Ribonuclease VapC and an antibody Fv: notes on the interface, change by change

A glycine sits at the centre of this site, and with no side chain of its own it offers a binder mainly its backbone. It belongs to the target, a Ribonuclease VapC from an unclassified Candidatus Omnitrophota bacterium, and is flanked by two tyrosines, with a proline just beyond. VapC proteins are typically the toxin half of toxin-antitoxin pairs. The binder is an antibody Fv, a heavy-chain and a light-chain variable domain. Structures and outcomes alike are computed: each verdict is a prediction model's opinion of the interface, not a laboratory measurement.

Target sequence: MTFLDTNVILRYFVWDDPVKGERARRLFARIHAGRERVMTSVLVVAEVVWVAESQYGYPKVKLIELLQRFLNTPNLEIDRKDLLLAAVNLFELQPIDFIDAYHAVLMQTLGIQQIYSYDTDFDHVAGLRRIEP
Starting binder sequence: VH: EVQLQESGPSLVKPSQTLSLTCSVTGDSVIRYQSSWIRKFPGNKLEYMGYILPDGDTYYHPSLKSRISITRDTSKNQHYLQLSSVTTEDTATYYCANGILEYWGEGTLVTVSA VL: DIVLTQSPATLSVTPGDSVSLSCRASQSVSSRLHWYQQKSHESPRLLIKYASYLNSGIPSRFSGSGSGTDFTLSINSVETEDFGMYFCQQSNSEHYTFGGGTKLEIK

Backbone model:
Amino acid sequence: MTFLDTNVILRYFVWDDPVKGERARRLFARIHAGRERVMTSVLVVAEVVWVAESQYGYPKVKLIELLQRFLNTPNLEIDRKDLLLAAVNLFELQPIDFIDAYHAVLMQTLGIQQIYSYDTDFDHVAGLRRIEP
Amino acid sequence: EVQLQESGPSLVKPSQTLSLTCSVTGDSVIRYQSSWIRKFPGNKLEYMGYILPDGDTYYHPSLKSRISITRDTSKNQHYLQLSSVTTEDTATYYCANGILEYWGEGTLVTVSA
Amino acid sequence: DIVLTQSPATLSVTPGDSVSLSCRASQSVSSRLHWYQQKSHESPRLLIKYASYLNSGIPSRFSGSGSGTDFTLSINSVETEDFGMYFCQQSNSEHYTFGGGTKLEIK
């Protein structure tokens, strides 16, 4: 079991360094073939999304594509991958950031209906009530 | 320091193809989103489109049938091709890299018979 | 297309005044709204990214706020170098759009 860090994921999906990209492609080929088992964290996924958007200019439709390809990689373990997949759906359907979508899904799973936030995006999520401090 | 410079014709005839080059120095063009923006008379800005590091392109819907954005990483350049131009394509054309953090100086292109 | 409506079209002020410029989106853009300044004979300059994050090298008298459909650029104590055009731009959809601009001019 090996931990998969943000920069390896970015080289593979963004391809901004062809040499490192090719090495990452070969790793992902081994993962797909079942020759490697890897894990990563929700924080790494969040960082990948933010960097792809903020540094590389990925639009929402491209971020969704990246997330779907990455999260559906076989032999990849992420704690609560089910929440990440549900967050991709909410991210696609509503005008909300991916991180906020993840938290909305987490709150629904935990039965939490209220959030302290200045972010009006949560006003668009059914079943959530935004309050300000 | 990243620097951008547009080059190409300043006068193009209707129905021709406008071809512009953006030359980038100070970093590799592959490390950034590479964009073309134009400013019409009257100070209206239009985001024409962009190319991502992985080569995927995104274009303004009104231009989609006429626009091509490409790059050459060995020359550290990216390019705009706009076909079938009309006088309504007269504008100052800017190239930009990153999330519009780095801009070229702009080049005025006039479409006239 | 996401339409961005900027108001006012022109804002006349005296140096030292504090001002607010409005950008309203036709549908929610979350926090994916950015602000640019363009002075005469210059290229646009990025001021604020993602509604409220000041770009590197931009004076702290500039600030941004808002989310969803209503956004504000604030300039605290306008300086003579601040006069020019201000544009908002959204990056929520894959085809980005600009607002029509606000001209900040000396009274």

Numbering runs sequentially along each chain shown, so it need not match antibody numbering schemes. The glycine is the target's G57, in the loop stretch G57, Y58, P59. In the starting model, the side chains of heavy-chain Q33 and light-chain Y96 both hydrogen-bond to its backbone. Around it, heavy-chain Y50, L52 and Y58 lie against the target's P59, while heavy-chain D54 and D56 form salt bridges with the target's K62. On the other side, light-chain R32 pairs with the target's acidic E53 and D97, and light-chain Y50 rests on the target's W50. Each variant below is compared with the parent sequence, meaning the best design so far.

1. The first variant carries heavy-chain R31G, in CDR-H1. The change is predicted to be neutral, and the parent sequence stays as it was. R31 makes only light contact with the target's D16 and Y56, and G31 touches the same two residues just as lightly. An arginine can pair with an acid such as D16, but no salt bridge is modelled here, which probably explains why so little is lost with the side chain.

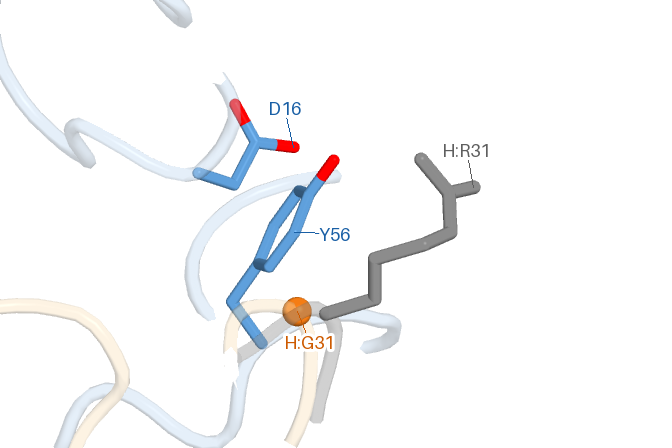
Close-up of heavy-chain R31G near the target's D16 and Y56, with the old side chain in gray, the new one in orange and the target's residues in blue. The close-ups each come from a single predicted structure, whose polar contacts are dashed; the discussion ignores those that don't recur across predictions.

2. Light-chain R32F replaces a charged residue of CDR-L1 with an aromatic one. It is predicted to be severely damaging and is not carried forward. In the parent sequence, R32 lies against the target's E53 and forms salt bridges with E53 and D97. For F32 the model finds no placement it trusts, so no new contacts can be read. The likely reason is charge: phenylalanine cannot answer two acids.

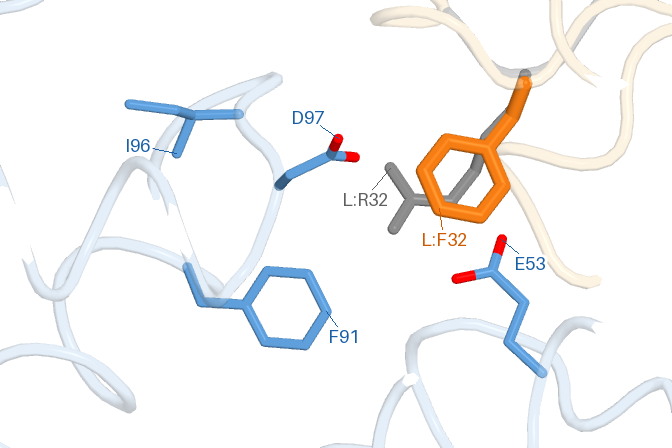
Close-up of light-chain R32F, laid onto the earlier design's pose, with the target's E53, F91, I96 and D97.

3. Heavy-chain Y50W, in CDR-H2, swaps one aromatic residue for a larger one. The modelled interface deteriorates, and the parent sequence keeps its tyrosine. Both Y50 and W50 rest on the target's P59, so the direct contact survives. The differences lie nearby: heavy-chain Y58 loses its contact with P59, heavy-chain I99 leaves the target's S54, and light-chain R32 no longer lies against E53. New contacts from heavy-chain Q33 to Y56 and from heavy-chain P53 to Y58 do not make up for this. The extra bulk of tryptophan may be what disturbs the neighbours.

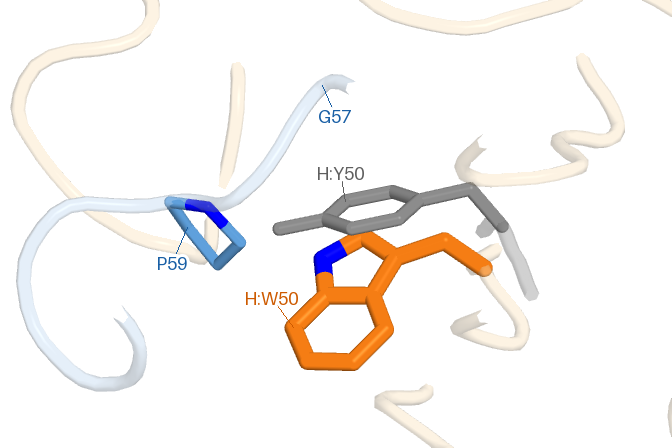
Close-up of heavy-chain Y50W with the target's G57 and P59.

4. Heavy-chain D56M, also in CDR-H2, removes a negative charge. The change is expected to reduce affinity, and D56 is retained. D56 forms a salt bridge with the target's K62, although it also sits near the like-charged E65. M56 has no position the model is sure of. Methionine is uncharged and cannot replace the salt bridge, a loss that seems to outweigh any relief from E65.

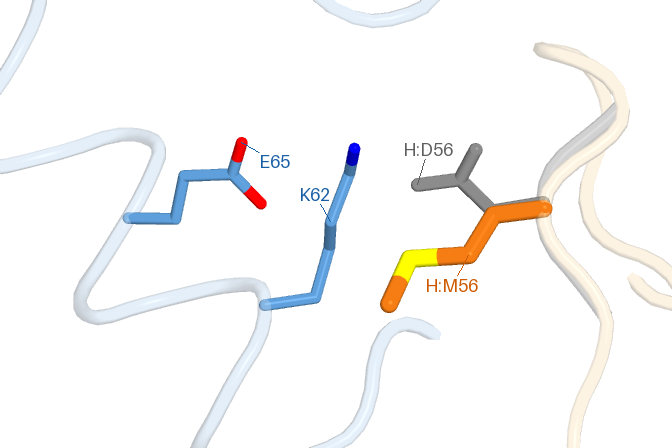
Close-up of heavy-chain D56M with the target's K62 and E65.

5. Light-chain R32H returns to the CDR-L1 position of the second variant with a smaller, polar ring. It is predicted to be damaging, though less so than R32F, and the arginine remains. H32 still touches the target's E53 and hydrogen-bonds to both E53 and D97, where R32 made salt bridges. Light-chain Y50 also loses its contact with the target's W50. Histidine is at most partly charged near neutral pH, so it probably makes a weaker partner for the two acids.

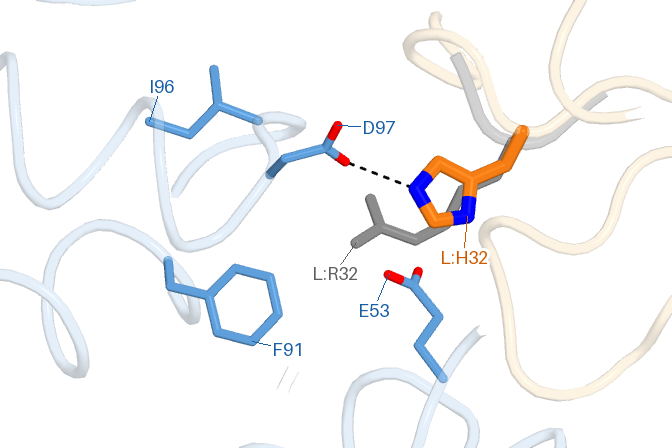
Close-up of light-chain R32H with the target's E53, F91, I96 and D97.

6. Light-chain R32N puts a short, neutral amide at the same position. The modelled interface deteriorates sharply, so the parent sequence is unchanged. The salt bridges from R32 to the target's E53 and D97 have no counterpart, since N32 cannot be placed with confidence. Asparagine is polar, but it is shorter than arginine and carries no positive charge, which is the plainest explanation.

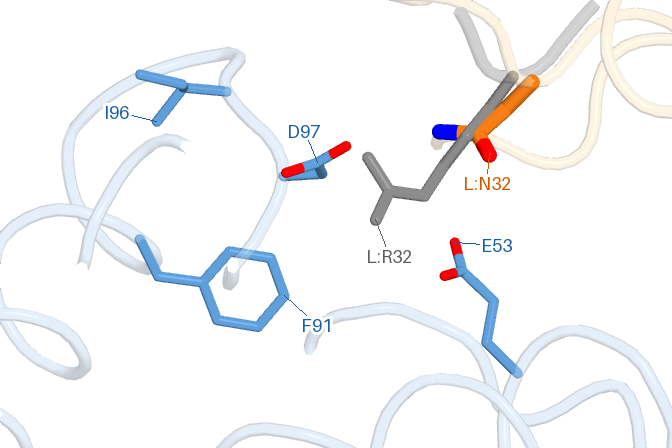
Close-up of light-chain R32N with the target's E53, F91, I96 and D97.

7. Heavy-chain I30N, in CDR-H1, trades a greasy side chain for a polar one. The change is predicted to be tolerated, with no real gain or loss, and I30 stays. I30 lies against the target's D16 and P18; N30 keeps only a faint touch on both. Heavy-chain D54 also loses a hydrogen bond to the target's Y58. That these losses cost so little suggests the hydrophobic contact at position 30 contributes modestly.

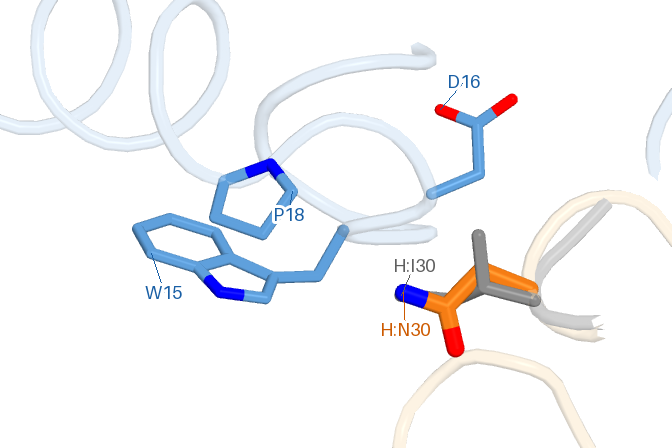
Close-up of heavy-chain I30N with the target's W15, D16 and P18.

8. Heavy-chain L52W places a large aromatic residue in CDR-H2. The variant is predicted to be strongly disfavoured, and the parent sequence keeps L52. That leucine sits against the target's Y58, P59 and K62, close to the middle of the heavy-chain contact. The model offers no trustworthy placement for W52. Tryptophan is much larger than leucine, and the space here is probably too small for it.

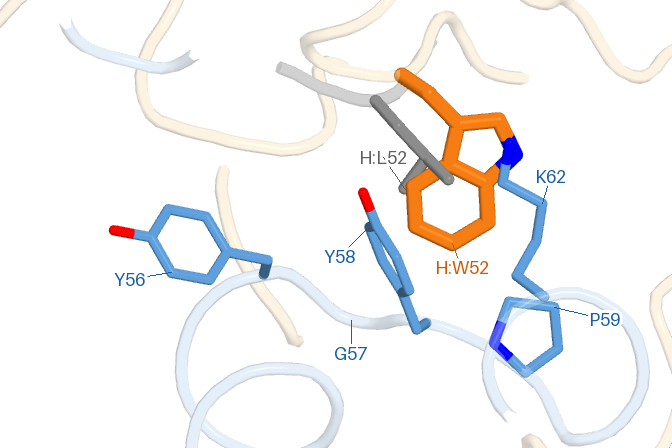
Close-up of heavy-chain L52W with the target's Y56, G57, Y58, P59 and K62.

9. Light-chain S30F, in CDR-L1, exchanges a small hydroxyl side chain for a phenyl ring. It is expected to reduce affinity and is set aside. S30 hydrogen-bonds to the target's D97 and D121. F30 touches more of the target, lying against P95, I96, D97 and D121, but it cannot hydrogen-bond to those acids through its side chain. Elsewhere, heavy-chain Q33 loses its hydrogen bond to the backbone of G57, light-chain S28 leaves P95, and light-chain Y50 leaves E53. Added surface seems a poor exchange for lost polar contacts.

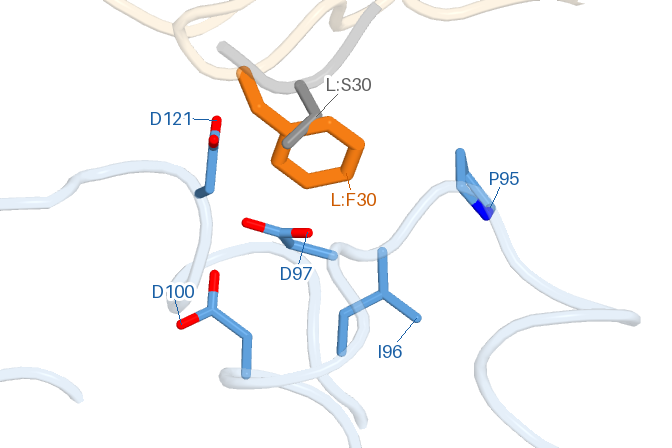
Close-up of light-chain S30F with the target's P95, I96, D97, D100 and D121.

10. Heavy-chain P53G removes the proline ring from CDR-H2. The modelled interface improves, and G53 joins the parent sequence. This is not obvious from the contacts: P53 rests on the target's V14 and Y56, while G53 only grazes V14 and W15, and heavy-chain I30 loses its contact with D16. In return, heavy-chain Y32 now lies against Y56. The smaller residue may leave room for that tyrosine, but the contacts explain the gain only in part.

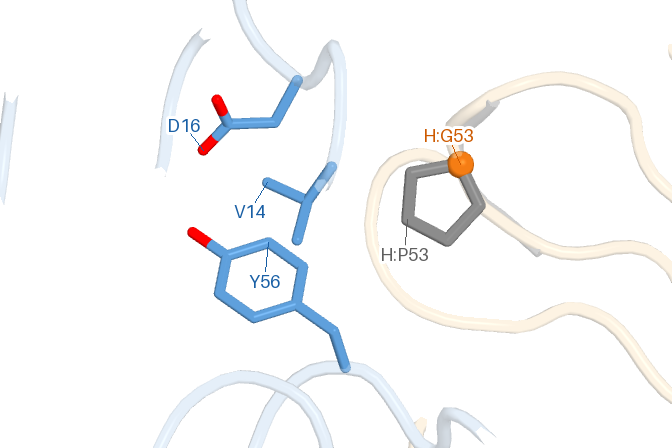
Close-up of heavy-chain P53G with the target's V14, D16 and Y56.

11. Light-chain R32D reverses the charge at the CDR-L1 position already seen with phenylalanine, histidine and asparagine. It is predicted to be highly damaging, and R32 is kept. In the current parent sequence, R32 forms a salt bridge with the target's E53. D32 has no reliable modelled position. An aspartate near E53 would bring two negative charges together, so repulsion probably adds to the loss of the salt bridge.

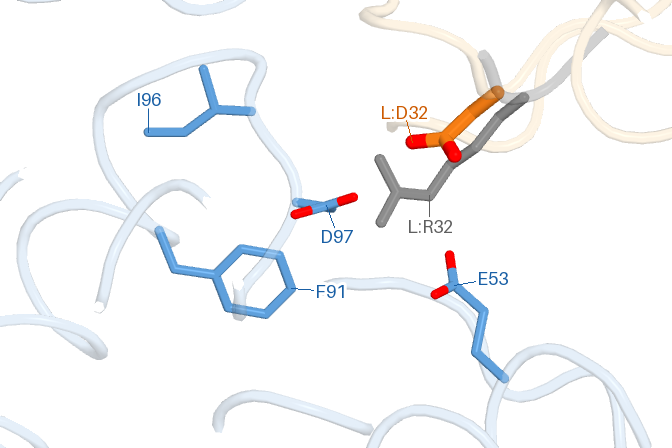
Close-up of light-chain R32D with the target's E53, F91, I96 and D97.

12. Heavy-chain D56Q tests CDR-H2 position 56 again, this time with a neutral but polar side chain. A large drop in affinity is expected, and D56 remains in place. Its salt bridge with the target's K62 is again what is at stake, and Q56 cannot be positioned with confidence. Glutamine can hydrogen-bond but has no charge. Taken with D56M, the result suggests that polarity alone does not substitute for the acid.

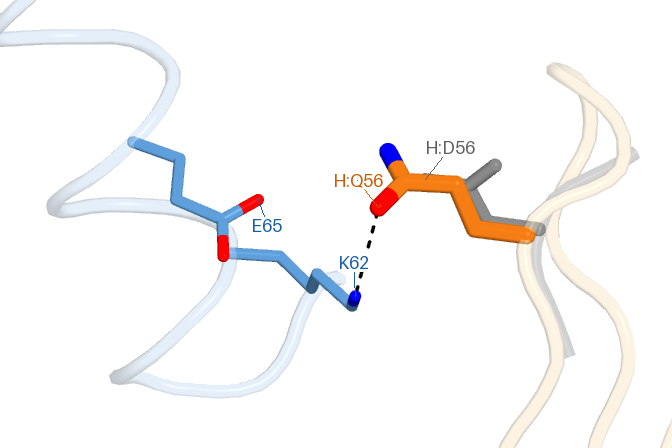
Close-up of heavy-chain D56Q with the target's K62 and E65.

13. Light-chain N92Q, in CDR-L3, lengthens an amide side chain by one carbon. The change is predicted to be advantageous, and Q92 enters the parent sequence. N92 makes slight contact with the target's K60; Q92 keeps that and also reaches P95. The longer side chain plausibly accounts for the extra touch, but both contacts are light and explain little of the gain.

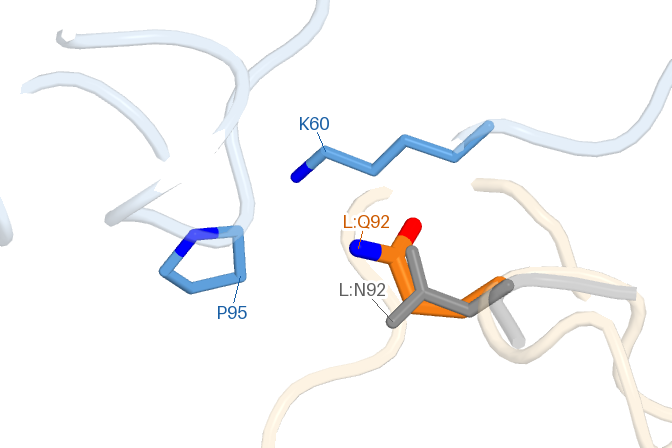
Close-up of light-chain N92Q with the target's K60 and P95.

14. Heavy-chain Q33M, in CDR-H1, replaces an amide with a greasy side chain of similar length. The modelled interface deteriorates badly, and Q33 stays. M33 still lies against the target's G57 and gains a backbone-to-backbone hydrogen bond with Y56, but the side-chain hydrogen bond to the backbone of G57 is gone. Heavy-chain Y58 and light-chain E94 also lose contact with P59, and light-chain R32 now sits near the like-charged K60. Methionine's inability to replace the amide's hydrogen bond is the likeliest cause.

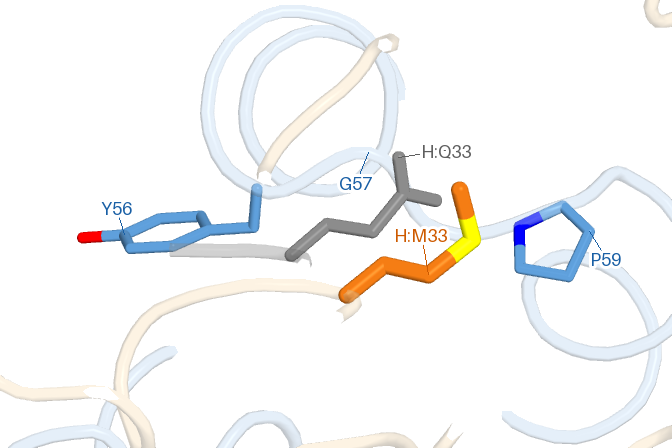
Close-up of heavy-chain Q33M with the target's Y56, G57 and P59.

15. Heavy-chain R31G, the CDR-H1 change of the first variant, is now made on a parent sequence that also carries heavy-chain G53 and light-chain Q92. This time it is expected to enhance affinity, and G31 is carried forward. G31 lightly touches the target's V14, W15, D16, Y56 and Y58, more residues than R31 did. Heavy-chain Y32 gains a hydrogen bond to Q55, Q33 gains a backbone-to-backbone one with Y56, and the backbone of G53 gains one to Y58. Losing the bulky arginine may let the loop sit closer. The same change was neutral before, so its benefit appears to depend on one or both of the earlier changes; which one is not resolved.

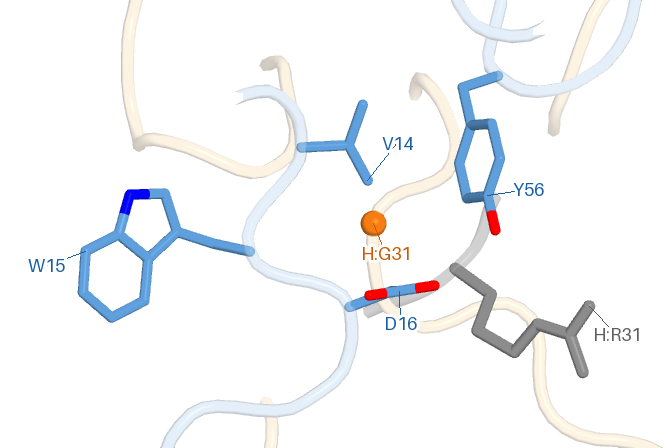
Close-up of heavy-chain R31G with the target's V14, W15, D16 and Y56.

16. Heavy-chain Q33N shortens the CDR-H1 amide by one carbon. The variant is predicted to be on a par with the parent sequence, which therefore keeps Q33. N33 preserves every contact of Q33: the side-chain hydrogen bond to the backbone of G57, the backbone-to-backbone bond with Y56, and the contact with G57 itself. Light-chain Y96 gains a hydrogen bond to the backbone of G57, while the backbone of heavy-chain D54 loses one to Y58. Keeping the amide group probably explains the even result.

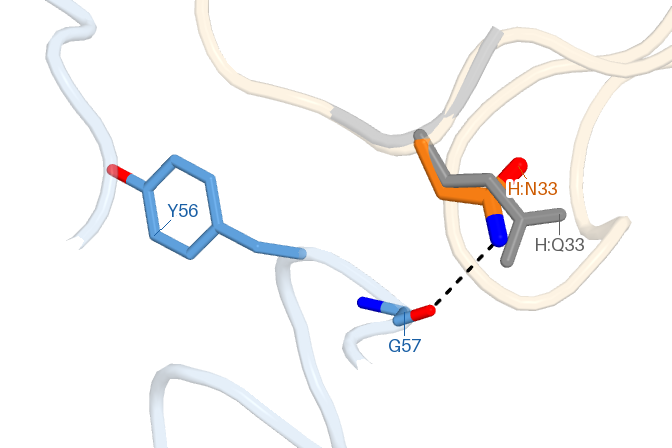
Close-up of heavy-chain Q33N with the target's Y56 and G57.

The overall best is the parent sequence as it now stands, with heavy-chain R31G and P53G and light-chain N92Q. It is predicted to be far better than the starting design, and its modelled interface is confident.

Final binder sequence: VH: EVQLQESGPSLVKPSQTLSLTCSVTGDSVIGYQSSWIRKFPGNKLEYMGYILGDGDTYYHPSLKSRISITRDTSKNQHYLQLSSVTTEDTATYYCANGILEYWGEGTLVTVSA VL: DIVLTQSPATLSVTPGDSVSLSCRASQSVSSRLHWYQQKSHESPRLLIKYASYLNSGIPSRFSGSGSGTDFTLSINSVETEDFGMYFCQQSQSEHYTFGGGTKLEIK

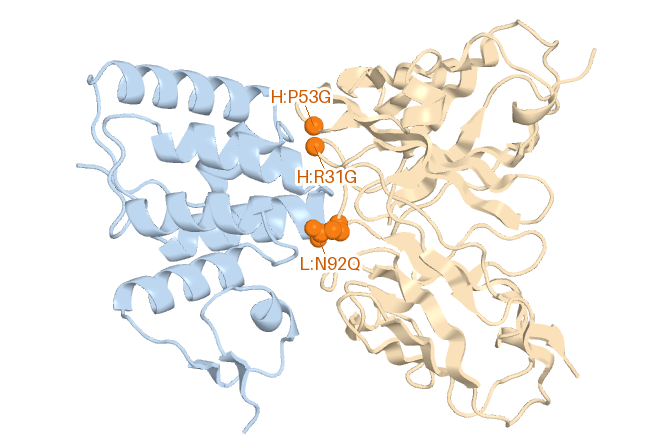
The whole final complex, with the target in pale blue, the binder in pale orange and the side chains that differ from the start shown as orange spheres.

What this target wants from a binder

The predictions favor matching charge to charge at two places. Light-chain position 32 faces the target's E53 and calls for arginine: phenylalanine, asparagine and aspartate are all predicted to be far worse, and histidine is a lesser loss. Heavy-chain position 56 faces K62 and favors an acid, since neither methionine nor glutamine serves.

At G57, the predictions favor a side-chain amide at heavy-chain position 33. Glutamine and asparagine look equivalent there, whereas methionine is strongly disfavoured. Around P59, heavy-chain Y50 and L52 are best left at their present size, as tryptophan is predicted to hurt at both. Light-chain position 30 suits a small hydroxyl side chain near D121 better than a phenyl ring.

Near V14, W15 and Y56, small residues do well. Glycine at heavy-chain position 53 is favored, and glycine at position 31 helps once the other changes are present, though it is neutral without them. Light-chain position 92 favors glutamine over asparagine, for reasons the contacts show only faintly. Heavy-chain position 30 seems forgiving, at least of asparagine.

What to avoid, then, is neutralizing or reversing a charge that has a partner, giving up a hydrogen bond for greasy surface, and forcing a tryptophan in beside P59. Heavy-chain D54, which also pairs with K62, and light-chain Y50 and Y96 make contacts worth preserving, but no variant changes them, so their importance remains an inference.